Interviewer: The target is a C1q domain-containing protein from Mytilus.

Target sequence: MDYQGKRVLHTKVLGSYEVMKFDKIWLNNGDIYNPNTGVFTVPMNGLYLVSSSMMSYGVKQLHCHLVKNGQSNVGAFGKEYSQGTLNAVMDLQKDDKLFIKQDGGSDEMVTGAHWSMFSAYLISE

Starting minibinder: MFTYDKDTDTLTPTMDNVLPTDDGTRFVKITITLTRDKDDPDILVLTSRIIRTFVSADDGDVETTTKTTIQIYKKDDGGKWGLIEEPFNN

Predicted starting complex, target first:
Amino acid sequence: MDYQGKRVLHTKVLGSYEVMKFDKIWLNNGDIYNPNTGVFTVPMNGLYLVSSSMMSYGVKQLHCHLVKNGQSNVGAFGKEYSQGTLNAVMDLQKDDKLFIKQDGGSDEMVTGAHWSMFSAYLISE
Amino acid sequence: MFTYDKDTDTLTPTMDNVLPTDDGTRFVKITITLTRDKDDPDILVLTSRIIRTFVSADDGDVETTTKTTIQIYKKDDGGKWGLIEEPFNN
């Protein structure tokens, strides 16, 4: 069972400790991801592949990490329009909350126009 | 969105792959492969590969970089998957 990816539509500033909001839903899959809060709510128990790729803007750096239920997880770093990428295979339970959070640096930006994405793919139940 | 190719066990995110910027044009391709070990069904290998190409607006110079990461997961006796190794490849 595939889960739809989310993308950032516009290049934007990402402030210290700000939760990344992926505001473009590529395929229809309901209200599992809230683009206003940036939170993915796990719809069912299972093993998931969680992936995110975030392109930094221009000469700026971008430091982010995955958060599960308030617990920090794997990080990603990008600079000079590079992708900071994170991937994790995770055992998740229904209603677990996942989001991408900026690591506290200042003057960071994420490149939009579909270059930054978040996806969760259900591998097995 | 991921597209799964069962012949290669490859998950490929769909994304626009051309970004014109003031200093040039950037291209990116991302491939994520999740495969089960052929000898141990409790081992999963996650491979991520990112290819970036930049074509400079100033002089047309082309720069290509590739980043590959490999993560190995093992299912423990309680049926839970955990990362056991993240060997760096490139």

Designer: All structures and binding outcomes here come from computer prediction, not measurement.

Interviewer: The first trial mutates the binder with N17D, S48D and I84V. Asn17 grazes target Trp115, Ser48 hydrogen-bonds to target Asn87, and Ile84 has no steady contact. Is the binder predicted to get stickier?

Designer: No, about equally sticky. Asp17 rests against target His114 and Trp115, hydrogen-bonding to the histidine, and Asp48 keeps the Asn87 bond. That brings no net gain, so the parent sequence stays.

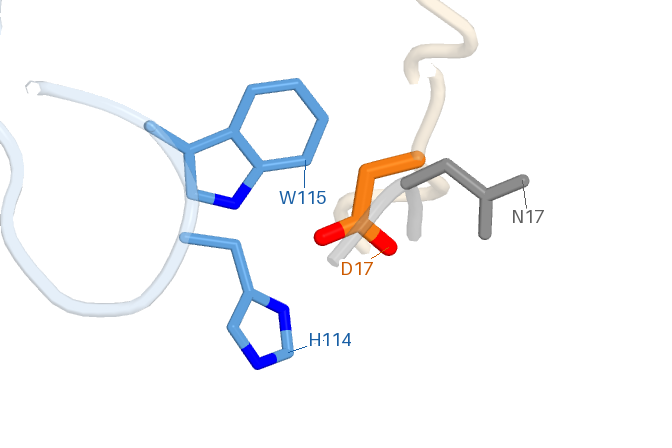
N17D beside target His114 and Trp115, with the old side chain gray, the new one orange and target residues blue. Here and below, any dashes link polar atoms that lie close in one sampled model; the text goes by what most predictions agree on, which may be fewer bonds.

Interviewer: Binder Gln71 and Tyr73 hydrogen-bond to the target backbone at Asn87 and Val89 respectively, and Tyr73 also leans on Val89. How do Q71N and Y73V look for binding?

Designer: Very poor; predicted binding deteriorates sharply, and no reliable complex emerges. Both replacements are shorter and probably cannot reach that backbone.

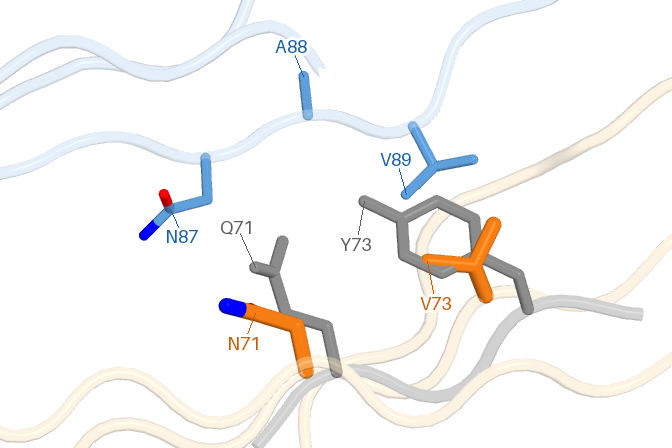
Y73V and Q71N with target Asn87, Ala88 and Val89.

Interviewer: Next are M1W, M15Q, L46W and R52N. Met1 brushes target Tyr3, Gln4 and Trp26; Met15 meets target Trp115, Leu46 target Leu49 and Asn87, and Arg52 target Ser82. Are these beneficial for engagement?

Designer: No, they are predicted to be severely detrimental, leaving the binder's placement uncertain. Tryptophan may crowd position 46, or glutamine may suit Trp115 poorly, but nothing separates the causes.

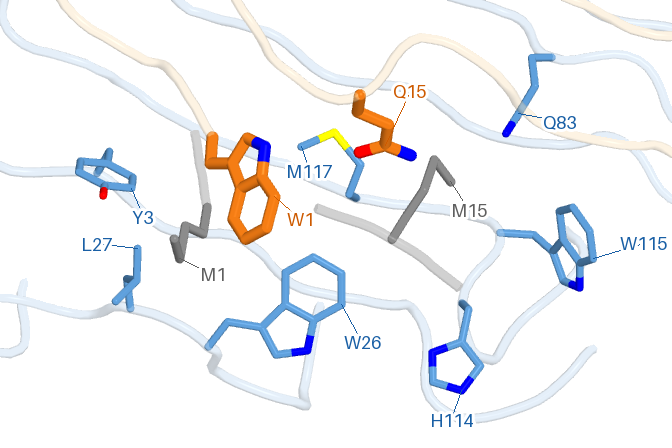
M1W and M15Q with target residues including Tyr3, Trp26 and Trp115.

Interviewer: What about M1N, I32H, R52Q and Y73F? Met1, Arg52 and Tyr73 sit as before, and Ile32 lightly touches target Leu49, Ser51 and Asn87. Harmful or helpful?

Designer: Harmful, the prediction suggests, with no trustworthy binding arrangement. Phenylalanine lacks tyrosine's hydrogen-bonding hydroxyl, which is one possible cause.

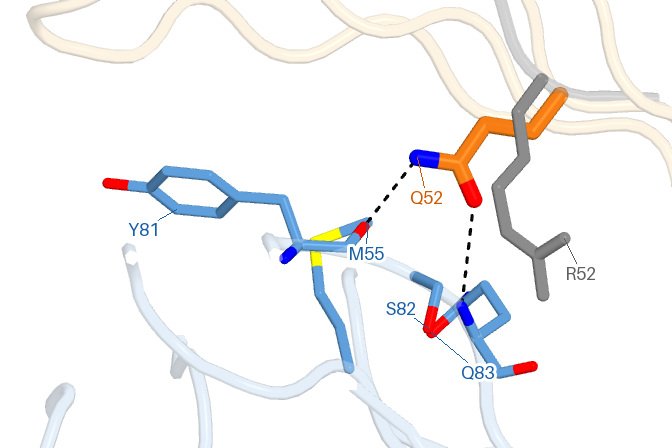
R52Q with target Met55, Tyr81, Ser82 and Gln83.

Interviewer: Take T14Q, V18R, I50Q and R52Y. Thr14 has no steady contact, while Val18 skims target Trp115, Ile50 lies against target Thr85, and Arg52 against target Ser82. Do these sacrifice binding strength?

Designer: No, predicted strength is preserved. Gln50 hydrogen-bonds to target Thr85 and the Gln83 backbone, and Tyr52 contacts target Tyr81 instead. New polar bonds may only repay the cost of shedding water. The parent sequence stays.

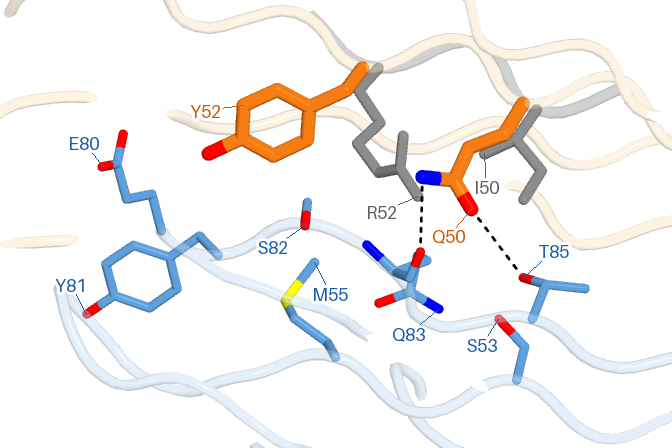
I50Q and R52Y with target residues including Tyr81, Ser82, Gln83 and Thr85.

Interviewer: Now F27Y, L46I, R52L and Y73K. Phe27 has no regular partner; Leu46 touches target Leu49 and Asn87, Arg52 target Ser82, and Tyr73 target Val89. Stickier?

Designer: No, far less sticky in the prediction, and the docking is unresolved. Losing the Tyr73 ring and hydroxyl is a plausible reason, though isoleucine's branching at 46 could contribute.

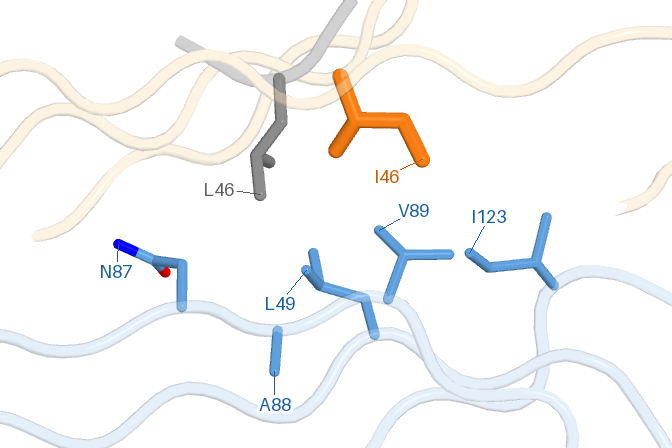
L46I with target residues including Leu49, Asn87 and Val89.

Interviewer: How do V18Y, L19I and K80H look? Val18 grazes target Trp115, Leu19 touches target Tyr81 and Trp115, and Lys80 lies against target Asp91.

Designer: Unremarkable, with predicted binding essentially unchanged. Tyr18 still only grazes Trp115, Ile19 keeps Trp115 but loses Tyr81, and His80 hardly reaches Asp91. These positions seem tolerant, but the mutations are not kept.

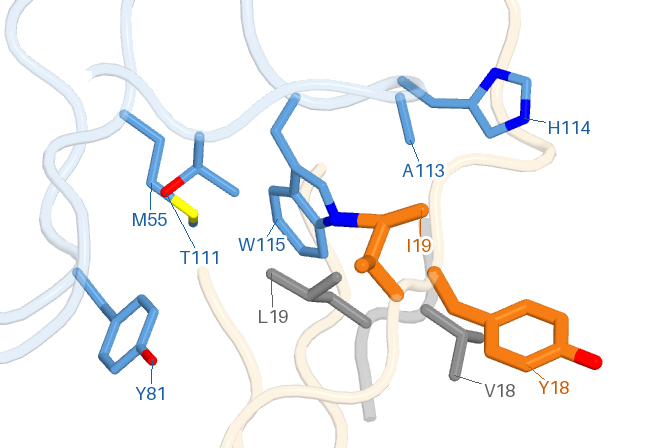
L19I and V18Y with target residues including Tyr81 and Trp115.

Interviewer: N17D and S48D return, with E63T and P87K. Asn17 skims target Trp115 and Ser48 bonds to target Asn87; binder Glu63 and Pro87 have no steady contacts. Can this be regarded as beneficial?

Designer: Yes, it is predicted to be beneficial, and becomes the parent sequence. Asp17 again engages target His114 and Trp115, while Asp48 bonds to Asn87 and touches target Thr85. However, both aspartates appeared earlier without a gain, and Thr63 and Lys87 make no lasting contact, so the contacts don't explain the improvement.

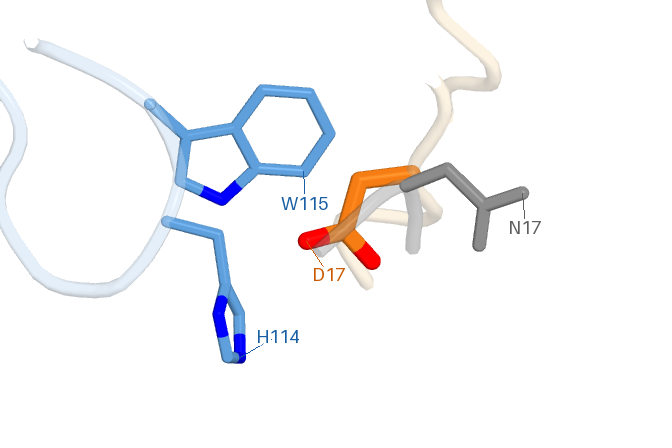
N17D with target His114 and Trp115.

Interviewer: Consider L34Q, G79S, K80N and W81V. Leu34 nestles against target Leu49, Val89 and Ile123. Gly79 and Lys80 brush target Asp91, while Trp81 touches target Leu47 and bonds to Asp91 through its own backbone. Harmful or helpful?

Designer: Very harmful, apparently: the prediction finds no convincing complex. Glutamine would put a polar group into a greasy patch, and valine offers much less surface than tryptophan. Either could be responsible.

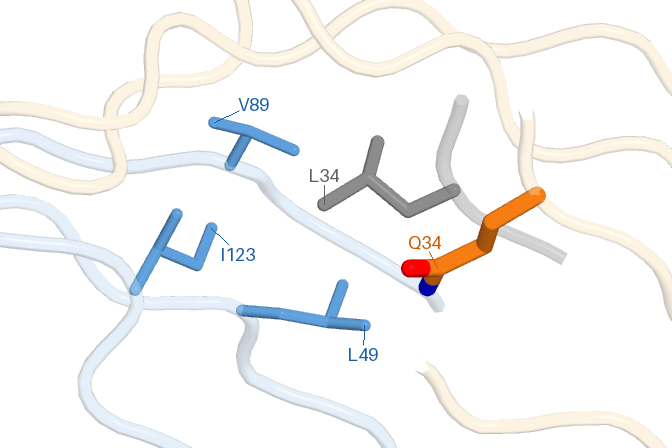
L34Q, laid onto the earlier design's pose, with target Leu49, Val89 and Ile123.

Interviewer: Next come D17S, I50R, R52P and Y73F. Asp17 engages target His114 and Trp115, Ile50 skims target Gln83 and Thr85, Arg52 touches target Ser82 and bonds to the Tyr81 backbone, and Tyr73 holds target Val89. Is strength sacrificed?

Designer: Yes, predicted strength is sacrificed. Arg50 gains bonds to Thr85, but Ser17 loses His114, Pro52 loses its contacts, and Phe73 touches Val89 without hydrogen-bonding. Proline may also distort the binder's strand.

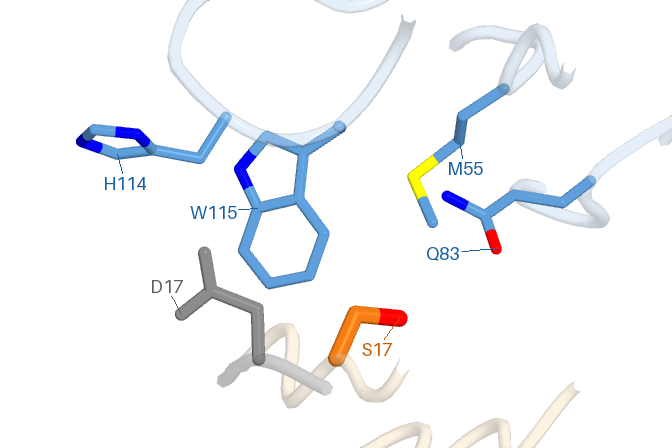
D17S with target Met55, Gln83, His114 and Trp115.

Interviewer: Asp48 contacts target Thr85 and Asn87, while Gln71 and Tyr73 bond to the target backbone. Do D48S, Q71K and Y73A make the binder stickier?

Designer: No, it is predicted to be much less sticky, with no dependable placement. The starting design docks with Ser48, so suspicion falls mainly on positions 71 and 73.

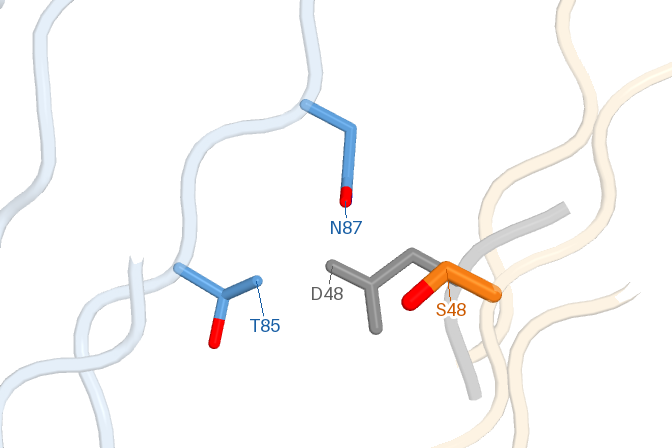
D48S with target Thr85 and Asn87.

Interviewer: Val28 rests on target Trp115, and Tyr73 touches and bonds to target Val89. How do V28Y and Y73M look?

Designer: Poor; predicted binding deteriorates. Tyr28 reaches target Met55, Gln83, Trp115 and the Tyr81 backbone, but binder Met15 and Arg52 lose contacts. Met73 touches Val89 without the hydrogen bond. That loss, or crowding by Tyr28, may outweigh the added surface.

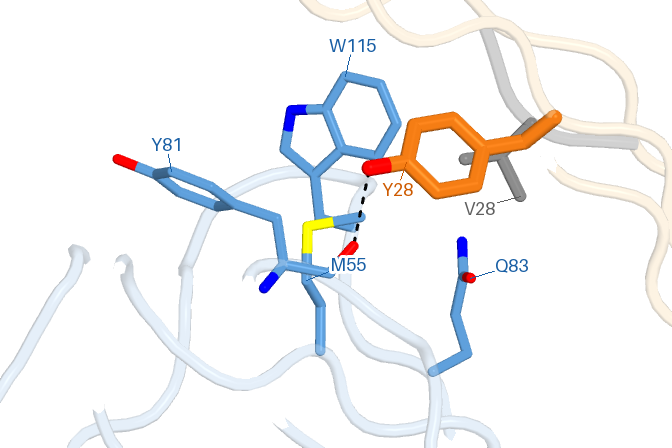
V28Y with target Met55, Tyr81, Gln83 and Trp115.

Interviewer: Met15 leans on target Trp115, and Trp81 meets target Leu47 and Asp91. Are M15V and W81L beneficial?

Designer: No, they are strongly detrimental in the prediction, which cannot settle on a binding position. Both shrink hydrophobic side chains, probably leaving gaps at the interface.

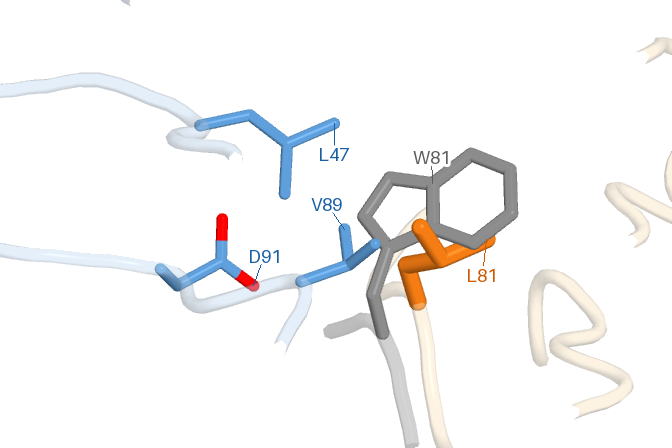
W81L with target Leu47, Val89 and Asp91.

Interviewer: Val28 touches target Trp115, and Ile50 skims target Gln83 and Thr85. Are V28T and I50V harmful or helpful?

Designer: Helpful, according to the prediction, and both join the parent sequence. Thr28 contacts Gln83 instead, and Val50 just brushes Thr85. Binder Ile30 now touches Thr85, and Asp48 hydrogen-bonds to it. Small side chains may let this polar stretch sit closer, though neither mutation can be credited alone.

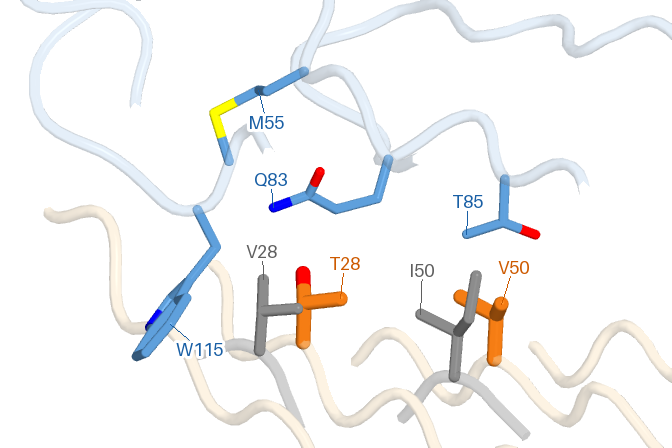
V28T and I50V with target Met55, Gln83, Thr85 and Trp115.

Interviewer: Asp48 bonds to target Thr85 and Asn87, and Gln71 to the Asn87 backbone. Do D48E and Q71L sacrifice strength?

Designer: Yes, predicted strength falls. Glu48 preserves the aspartate's bonds, but Leu71 scarcely reaches Asn87, and binder Ile30 and Leu34 lose contacts. The missing glutamine amide is the likelier cause.

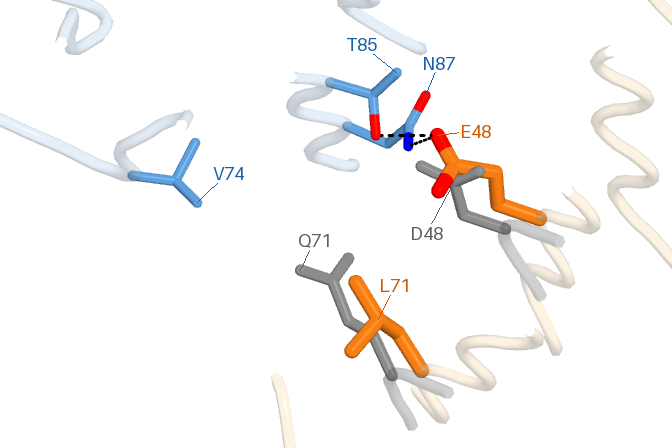
D48E and Q71L with target Val74, Thr85 and Asn87.

Interviewer: Then D17N, T21D and W81F. Asp17 engages target His114 and Trp115, Thr21 touches target Tyr81, and binder Trp81 lies against target Leu47 and Asp91. Stickier?

Designer: No, less sticky, as modelled. Asp21 gains a bond to Tyr81, but Asn17 loses His114. Phe81 keeps Leu47 and its backbone bond to Asp91, without resting against that residue. The losses may outweigh the new bond.

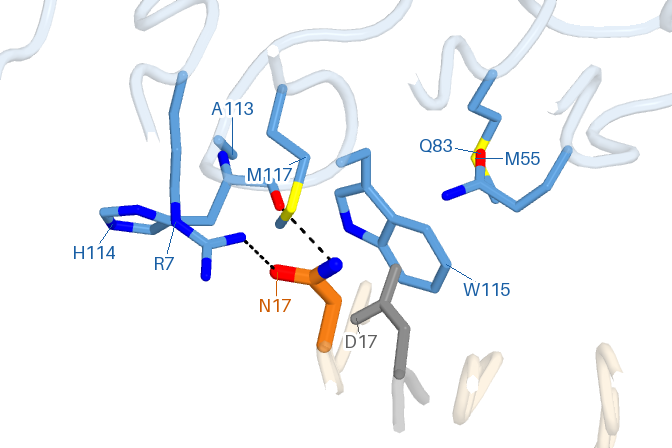
D17N with target residues including His114 and Trp115.

Interviewer: How do P13Q, I32T and R49Q look? Pro13 and Arg49 have no steady contacts, and Ile32 grazes target Ser51 and Asn87.

Designer: Promising: predicted binding improves, and all three enter the parent sequence. Gln13 hydrogen-bonds to target Gln4, Thr32 keeps the light contacts, and Gln49 makes none that lasts. The new bond may help, as may removing proline from a strand, but neither is isolated.

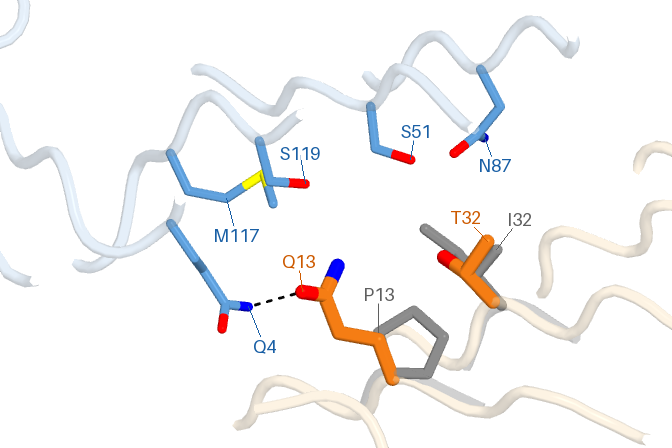
P13Q and I32T with target residues including Gln4, Ser51 and Asn87.

Interviewer: Asp17 now simply rests on target Trp115, Arg26 on target Tyr81, and Tyr73 still bonds to target Val89. Are D17H, R26I and Y73M beneficial?

Designer: No, they are predicted to be detrimental. His17 adds a bond to target Gln83, but binder Thr28 loses its own bond there. Ile26 keeps Tyr81, while Met73 again touches Val89 without hydrogen-bonding, a recurring suspect.

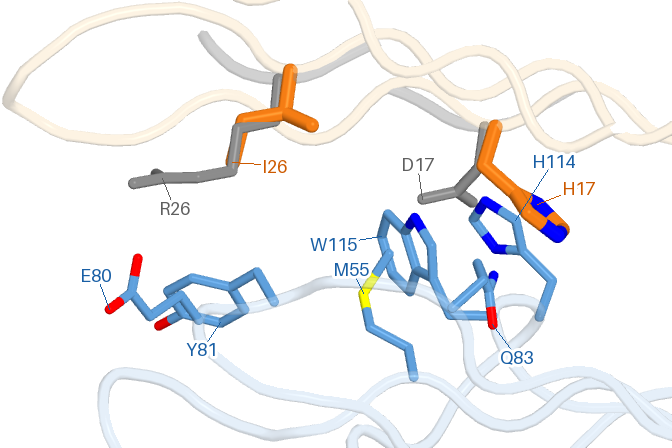
D17H and R26I with target residues including Tyr81, Gln83 and Trp115.

Interviewer: Which design comes out best overall?

Designer: The one carrying N17D, S48D, E63T, P87K, V28T, I50V, P13Q, I32T and R49Q. It is predicted to bind far better than the start, with a confidently modelled interface.

Best sequence: MFTYDKDTDTLTQTMDDVLPTDDGTRFTKITTTLTRDKDDPDILVLTDQVIRTFVSADDGDVTTTTKTTIQIYKKDDGGKWGLIEEKFNN

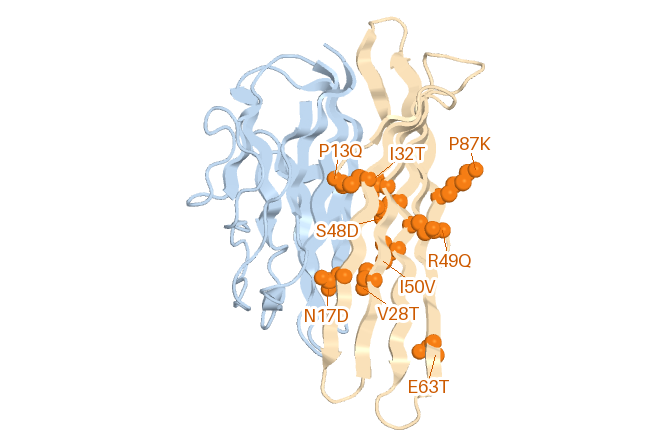
The whole final complex, target pale blue and binder pale orange, with side chains that differ from the start as orange spheres.

Interviewer: What does this target want from a binder?

Designer: The predictions favor binder Gln71 and Tyr73 hydrogen-bonding to the target backbone at Asn87 and Val89, with Trp81 against target Leu47 and Asp91. Every trial replacing any of these fares worse, although always alongside other mutations.

They also favor hydrophobic binder residues, Phe2, Leu11, Leu34 and Leu46, over the patch formed by target Leu49, Val89, Tyr121 and Ile123. The target's polar Gln83, Thr85 and Asn87 suit compact hydrogen-bonding partners, binder Thr28 and Asp48, with Ile30 alongside and a small Val50. Binder Gln13 bonds to target Gln4, Asp17 meets target Trp115, and Leu19, Thr21 and Arg26 surround target Tyr81.

The predictions argue against shrinking Trp81, putting polar groups on the hydrophobic patch, or giving up the bonds from positions 71 and 73 for extra contacts elsewhere.